# Nanobody variants against a Shewanella response regulator

The target was a response regulator from Shewanella, possibly a single domain of it: MVSEQFGTFKEEKSTSKIRVALVDDQQIERQNFASLLSISENIHLQWQAENGEEALKKLEQEKVDVLLCDIRMPTLNGINTVKRIREMNNDLPVIMLTTFSDYQLLVDSISSGANGFLLKDVTYNHLVKAIIHVNDGHYLFSNDILEHISASHYHTSKNTQKSMNISKREHEILSLMAGGFSNQDIAKAIFLAEGTVKNHISTILLKLKSQGRNEAILQALKLSLI

The starting nanobody, numbered sequentially like the target rather than by an antibody scheme: QVQLVESGGGLAKPGGSLRLSCVATGTIDSIDDMGWYRQAPGKDRELVAEITDDGSTHYADSVKGRFTISRDDAKNAVYLQMSDLKSEDTAVYYCNILSLEDFDGSSSRVLYWGQGTRVTVSS

Co-folded model of the target and the binder:
Amino acid sequence: MVSEQFGTFKEEKSTSKIRVALVDDQQIERQNFASLLSISENIHLQWQAENGEEALKKLEQEKVDVLLCDIRMPTLNGINTVKRIREMNNDLPVIMLTTFSDYQLLVDSISSGANGFLLKDVTYNHLVKAIIHVNDGHYLFSNDILEHISASHYHTSKNTQKSMNISKREHEILSLMAGGFSNQDIAKAIFLAEGTVKNHISTILLKLKSQGRNEAILQALKLSLI
Amino acid sequence: QVQLVESGGGLAKPGGSLRLSCVATGTIDSIDDMGWYRQAPGKDRELVAEITDDGSTHYADSVKGRFTISRDDAKNAVYLQMSDLKSEDTAVYYCNILSLEDFDGSSSRVLYWGQGTRVTVSS
Repeated sequence: MVSEQFGTFKEEKSTSKIRVALVDDQQIERQNFASLLSISENIHLQWQAENGEEALKKLEQEKVDVLLCDIRMPTLNGINTVKRIREMNNDLPVIMLTTFSDYQLLVDSISSGANGFLLKDVTYNHLVKAIIHVNDGHYLFSNDILEHISASHYHTSKNTQKSMNISKREHEILSLMAGGFSNQDIAKAIFLAEGTVKNHISTILLKLKSQGRNEAILQALKLSLI
Repeated sequence: QVQLVESGGGLAKPGGSLRLSCVATGTIDSIDDMGWYRQAPGKDRELVAEITDDGSTHYADSVKGRFTISRDDAKNAVYLQMSDLKSEDTAVYYCNILSLEDFDGSSSRVLYWGQGTRVTVSS
């Protein structure tokens, strides 16, 4: 009956730190993340694992609040690790750790059920805040990752965007289309339903006088919209 | 800590109206998009309505013409006016708020979710 007065967000966890697990197959990267996590008074590194199979086994044995999981790993990669966690009806918040060179894995990982995405060179402050956000039930995507996916489209003309009546959201969808994202992946990346993305794309096609996705991308490039 | 608090749900008769409110507590760096989603038992969460920072709106086909989304950035709030309610509108309604947040020279998109408010439409 008495409500929490301290700003605690859910169940009573105020006496313990956020329990974090780390999965990364490279010892140096694992040590770097462990060192970053050890600085925080709010985070406890509960266990580490070298691959997805070891991680799944440890998840059965020791509870954690947030999982940090490398995308690229031998044996069982991060994408399949998350999928297996979700197949067990486990809603454990997962942050995927990635590099720019993992582009195709990143696209695939958006649909895996992960709650956040960070680059491996993330700063201490960014990492800690991301862990707190996903522990609170929120989602977080590094904007640098999204901008990298769009970077092949070097120039954007705001005058052309305005004159074509292209909304901010429509421009974002165009950029992701050009980056090779499927409609489903676009929807997940920008937090829309897939049907809504399809509606946006239909509007984009009309505005660009295009009959299909590939033609729309070519028109957008010609017009320096992306 | 940012929390989104929904209110205004409850029981309604078919043809009735409800107004949902969602207010963010805490500090949000900058607000981009705001939206309402719903989840009926045994179904996936689906978009109901979305409003961007420039005021553009999008509605699911099933609610177009019956529901109206609005926002008040000074209050960090998003609203859903629901009219002509139908039994198919029975669901838990969740608000979300998208923020672009800076972290020491890098940035992330943070999607905040509310805890949900139940809407039941029954005769």

All structures and binding outcomes here are a model's predictions, not measurements.

## D32S

Replacing Asp32 in CDR1 with serine made the nanobody more likely to bind, by the model. The aspartate had no steady contact with the target, whereas the serine hydrogen-bonded to the target's Arg169, already the salt-bridge partner of the binder's Asp33. A small hydroxyl may fit beside that pair better than a second carboxylate. This variant became the working design.

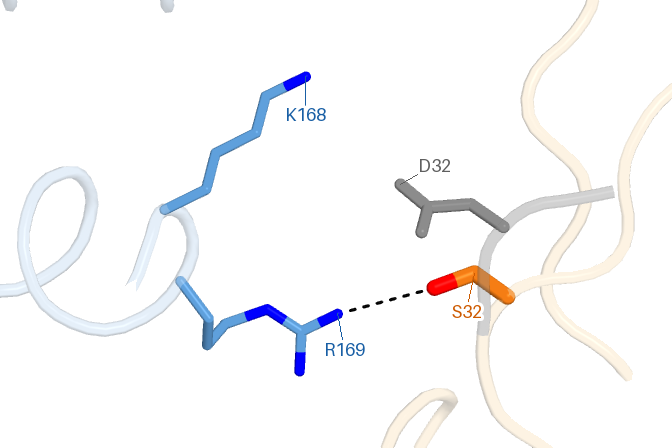
D32S, with the old side chain in gray, the new one in orange, and the target's Lys168 and Arg169 in blue. Each close-up shows one of several predicted models, with close polar atoms joined by dashes; the text follows the consensus of the predictions, so the two can differ.

## D33E, F103L and V110I

Together, these replacements were predicted to be strongly deleterious and were dropped. Glu33 kept the salt bridge to the target's Arg169, and Ile110 in CDR3 lay against the target's His133 and Leu140 as valine had. Leu103, also in CDR3, still met the target's His126 but no longer reached Lys129, and the binder's Glu101 lost a hydrogen bond to His133. The missing aromatic ring may have mattered, though no replacement was tested alone.

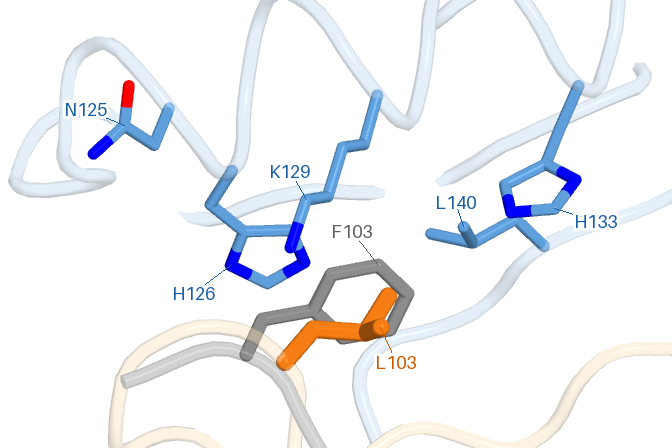
F103L beside the target's Asn125, His126, Lys129, His133 and Leu140.

## S107D

With aspartate at CDR3 position 107, the model found binding much less likely. Ser107 had held the target's Asn143 through both a backbone-to-backbone hydrogen bond and a further hydrogen bond. Aspartate kept only the first and otherwise rested against Asn143, suggesting that a carboxylate was a poor substitute for the small, neutral hydroxyl. Serine stayed.

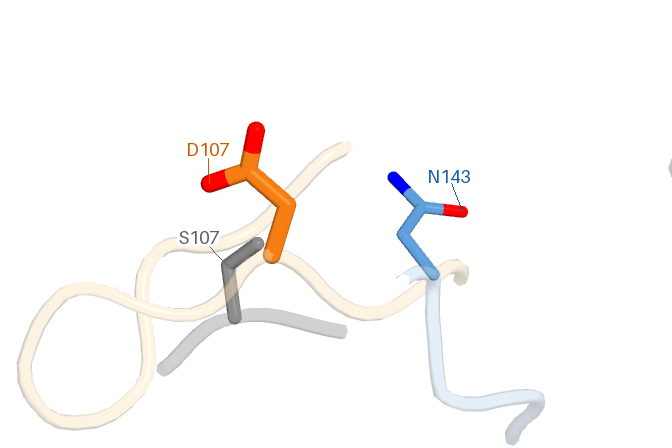
S107D with the target's Asn143.

## T52N, L98R and R109Y

This variant was less likely to bind, by the model, and was set aside. Position 52 in CDR2 only grazed the target with either residue. In CDR3, Arg98 kept leucine's contact with the target's Phe191 and bonded to the Ile190 backbone, but brought a positive charge close to Arg169.

The binder's Arg109 had formed a salt bridge with the target's Glu172, hydrogen-bonded to Asn143 and lain against Leu146, Ile190 and Phe191. Tyrosine reduced the salt bridge to a hydrogen bond and gave up the Asn143 bond and the Ile190 and Phe191 contacts. Either the repulsion or these losses could explain the result.

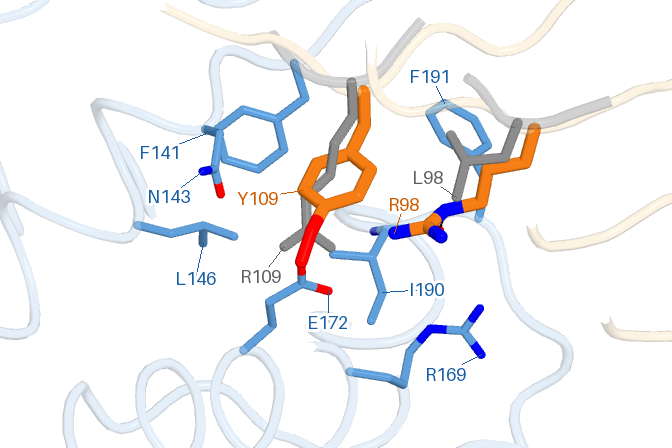
R109Y and L98R among the target's Asn143, Arg169, Glu172, Ile190 and Phe191.

## D33V, L98F and R109F

The prediction for this trio was strongly deleterious, so the working design stood. Neither Val33 nor Phe98 held a steady target contact. Phe109 retained the backbone bond to the target's Phe141 and touched Asn143, but could not pair with Glu172. Losing the salt bridges to both Arg169 and Glu172 was a plausible cause, though the contributions could not be separated.

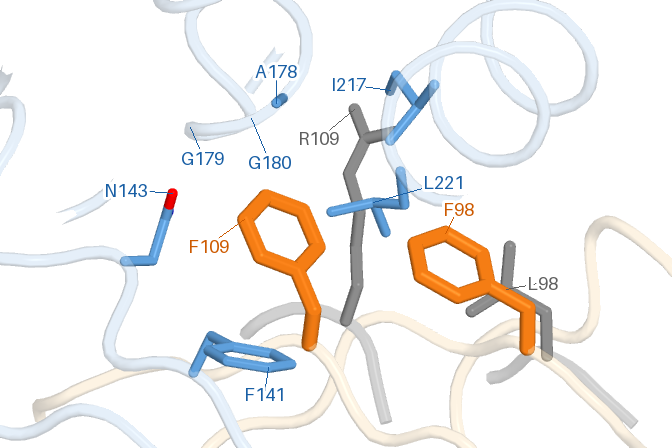
R109F and L98F, with the old binder laid onto the new pose and target residues including Phe141 and Asn143.

## D33Q, D104A and S108A

By the model, this combination was far less likely to bind, and it was discarded. It removed the charge facing the target's Arg169, along with the CDR3 side chains that hydrogen-bonded to Asn125 (from Asp104) and His126 (from Ser108). The model could not place the variant confidently, so its contacts could not be read.

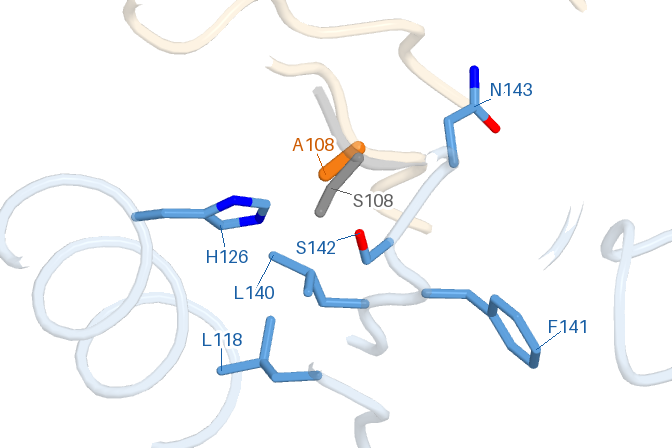
S108A near the target's His126, Leu140 and Ser142.

## D102E, G105S and Y112F

These CDR3 replacements were predicted to be beneficial, and all entered the working design. Positions 102 and 105 had no steady target contact before or after. Phe112 sat against the target's His133 and His138 just as tyrosine had, so the hydroxyl appeared dispensable. The contacts did not explain the gain: the binder's Ser32, Glu101 and Asp104 actually lost their hydrogen bonds to Arg169, His133 and Asn125, respectively.

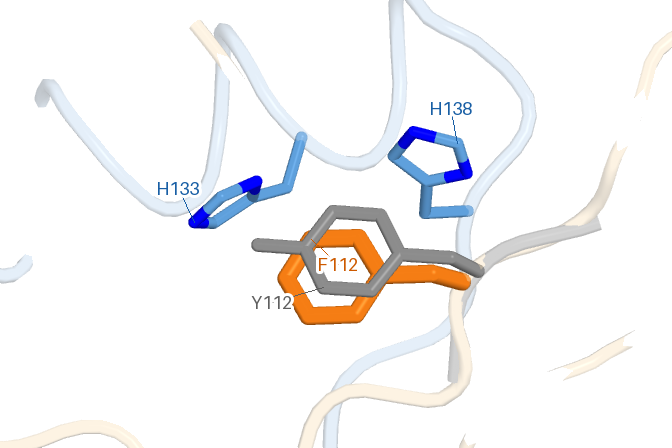
Y112F with the target's His133 and His138.

## E50A

Alanine at CDR2 position 50 made binding much less likely in the model, and glutamate was retained. Glu50 had lain along the target's Leu192 and Ala193 while hydrogen-bonding to the Ala193 backbone and to Thr196. Alanine kept none of this. The site seemed to need both the reach of glutamate and its hydrogen-bond acceptors.

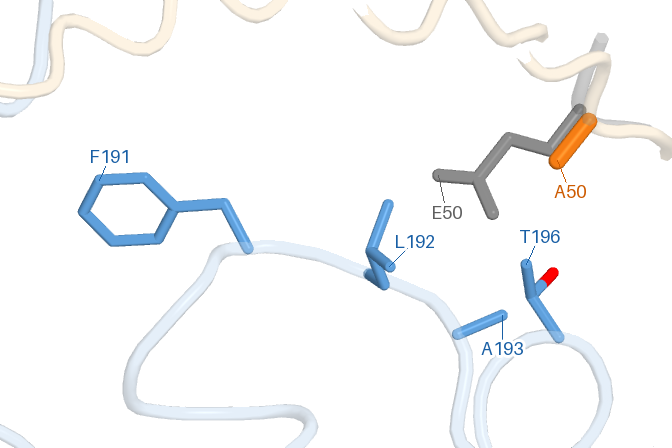
E50A beside the target's Phe191, Leu192, Ala193 and Thr196.

## S56I

This CDR2 replacement was predicted to be neutral. Serine had made no steady contact, and isoleucine reached the target's His200, but the extra packing apparently added little. The working design kept Ser56.

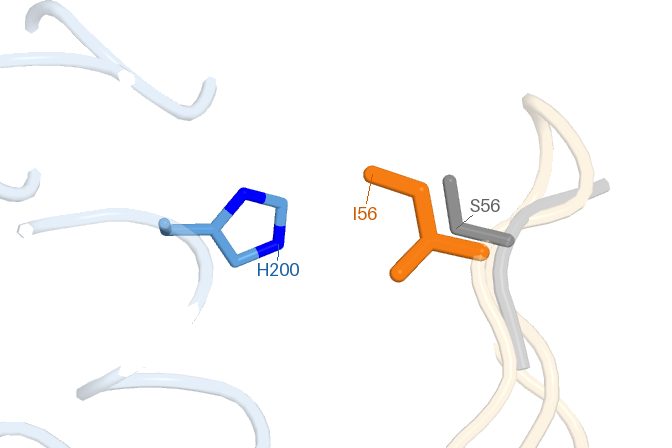
S56I with the target's His200.

## F103M, S107H and S108D

The model rated these CDR3 replacements strongly deleterious, and none was kept. Met103 preserved the contacts with the target's His126 and Lys129, and Asp108 still bonded to His126 and touched Leu140. His107 kept the backbone bond to Asn143 but lost the additional hydrogen bond, as Asp107 had. That was a possible cause, as was placing a charge at 108 against hydrophobic Leu140.

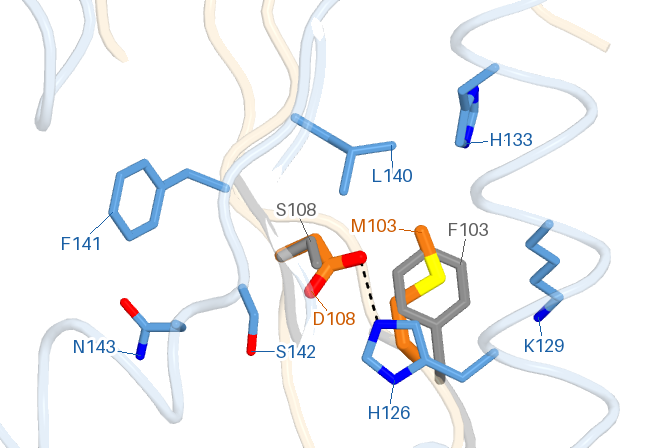
S108D and F103M near the target's His126, Lys129 and Leu140.

## D29S, T52S and L100F

The nanobody carrying these replacements was more likely to bind, by the model, and became the working design. Position 29 in CDR1 made no steady contact either way, and position 52 merely brushed the target. In CDR3, Phe100 took over leucine's contact with the target's Asn143.

Elsewhere in that loop, Glu101 regained its bond to the target's His133, Phe103 reached Asn125, and Arg109 added contact with Ile190. The loop may have seated better, but no single replacement could be credited.

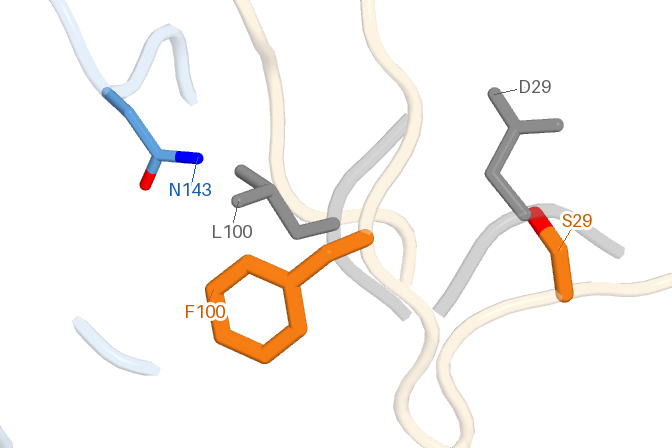
L100F and D29S, shown with the target's Asn143.

## S106T, S107P and S108N

Replacing this run of CDR3 serines was predicted to be deleterious, and the variant was dropped. Thr106 touched the target's His126 and Asp144 but lost serine's hydrogen bond to His126. Pro107 kept the backbone bond to Asn143 without the additional one, while Asn108 held its His126 bond and also met Ser142. The binder's Phe100, Glu101 and Phe103 lost their contacts with Asn143, His133 and Asn125, respectively. Extra packing apparently did not repay these losses.

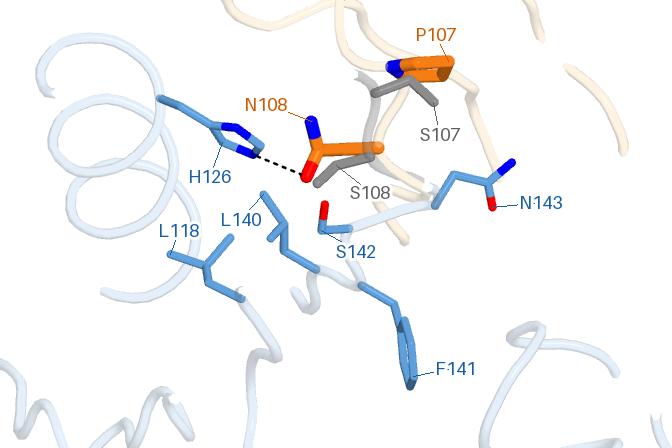
S108N and S107P beside the target's His126, Leu140, Ser142 and Asn143.

## L98Q, S105R and F112P

This CDR3 variant came out far less likely to bind in the model and was not carried forward. No reliable placement emerged. Leu98 had rested on the target's Phe191 and Phe112 on His133 and His138, while Ser105 had only skimmed Asp144. Losing those nonpolar contacts, or constraining the backbone with proline, could have been responsible.

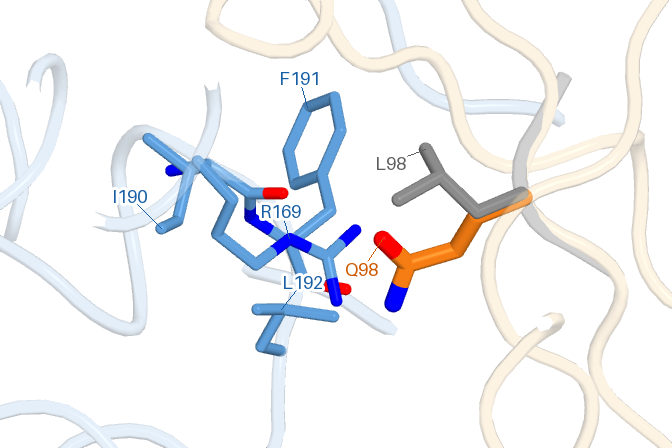
L98Q, with the variant laid onto the earlier design's pose, near the target's Arg169, Ile190, Phe191 and Leu192.

## E50N, F100G and F103T

A strongly deleterious prediction left the working design unchanged. The model again could not settle on a binding arrangement. Asparagine shortened the side chain that had reached the target's Ala193 and Thr196, and the other replacements removed the rings lying against Asn143 and against Asn125, His126 and Lys129. Any of these might have contributed.

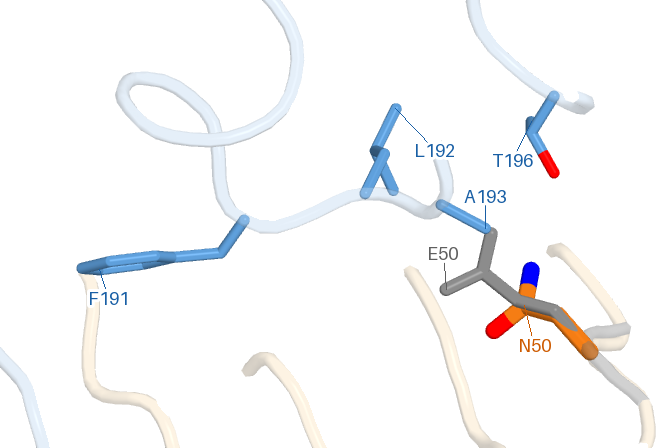
E50N, with the variant laid onto the earlier design's pose, beside the target's Leu192, Ala193 and Thr196.

## D33T

Threonine at position 33 sharply lowered the modelled likelihood of binding, so aspartate stayed. Thr33 still touched the target's Leu192 but lost the salt bridge to Arg169, and the binder's Glu101 and Phe103 let go of His133 and Asn125. As the only lone replacement at 33, it gave the clearest suggestion that the charge pair mattered. Charge was no guarantee, however, since the Glu33 variant had kept the bridge and also fared poorly.

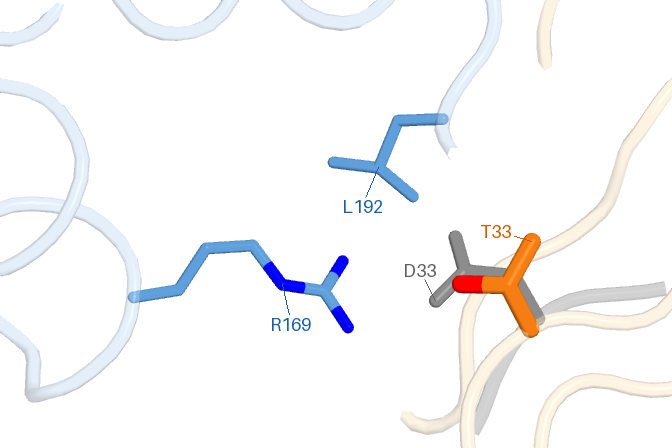
D33T with the target's Arg169 and Leu192.

## E50Q, S107Y and L111A

These replacements were predicted to be strongly deleterious and were rejected. The nanobody shifted on the target. Gln50 bonded to the backbone of the target's Phe191 instead of to Ala193 and Thr196. Tyr107 retained both hydrogen bonds to Asn143, and Ala111 in CDR3 kept its backbone bond to Tyr139 and its contact with Phe191.

New interactions, including a salt bridge from the binder's Asp53 to Arg169, came at the expense of those from His58 to the target's Gly195, Phe100 to Asn143 and Glu101 to His133. The altered seating may have been the cost.

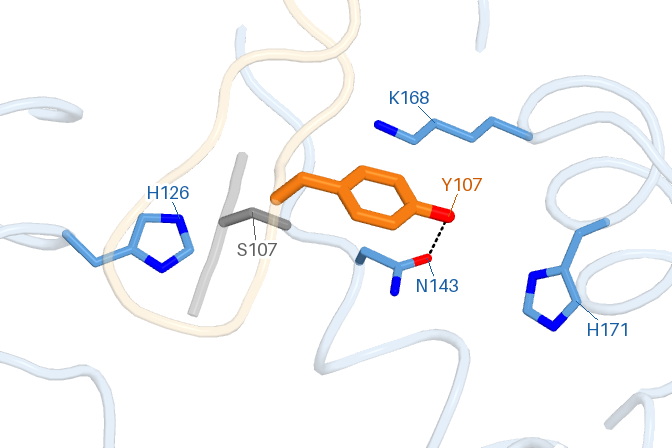
S107Y among the target's His126, Asn143, Lys168 and His171.

## The final design

The best design was the working design established by D29S, T52S and L100F, which also carried D32S, D102E, G105S and Y112F. By the model, it was far more likely to bind than the starting nanobody, and its interface was predicted with confidence.

Its sequence was: QVQLVESGGGLAKPGGSLRLSCVATGTISSISDMGWYRQAPGKDRELVAEISDDGSTHYADSVKGRFTISRDDAKNAVYLQMSDLKSEDTAVYYCNILSFEEFDSSSSRVLFWGQGTRVTVSS

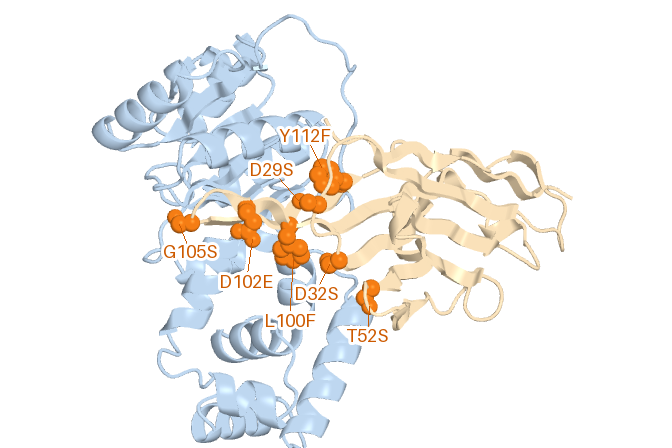
The final complex, with the target in pale blue, the binder in pale orange and the side chains that differ from the start as orange spheres.

## What the predictions favor against this target

The predictions favored a CDR3 running along the target's Tyr139–Asn143 segment, with backbone hydrogen bonds from binder positions 107, 109 and 111. Single replacements gave the firmest side-chain guidance: aspartate at 33 for the target's Arg169, glutamate at 50 for Ala193 and Thr196, and a small hydroxyl at 107 for Asn143. Serine was also preferred to aspartate at 32, although its hydrogen bond did not persist.

Combined replacements gave more tentative support to arginine at 109 for the target's Glu172, leucine at 98 for Phe191, and serines at 106 and 108 for His126. The best design also placed aromatic rings at 100, 103 and 112, against the target's Asn143, His126 and Lys129, and His133 and His138, respectively.

The predictions argued against removing either salt bridge, shortening Glu50, putting charge or bulk at 107, or bringing a positive side chain near the target's Arg169. An added contact alone, as at position 56, was not enough to improve predicted binding.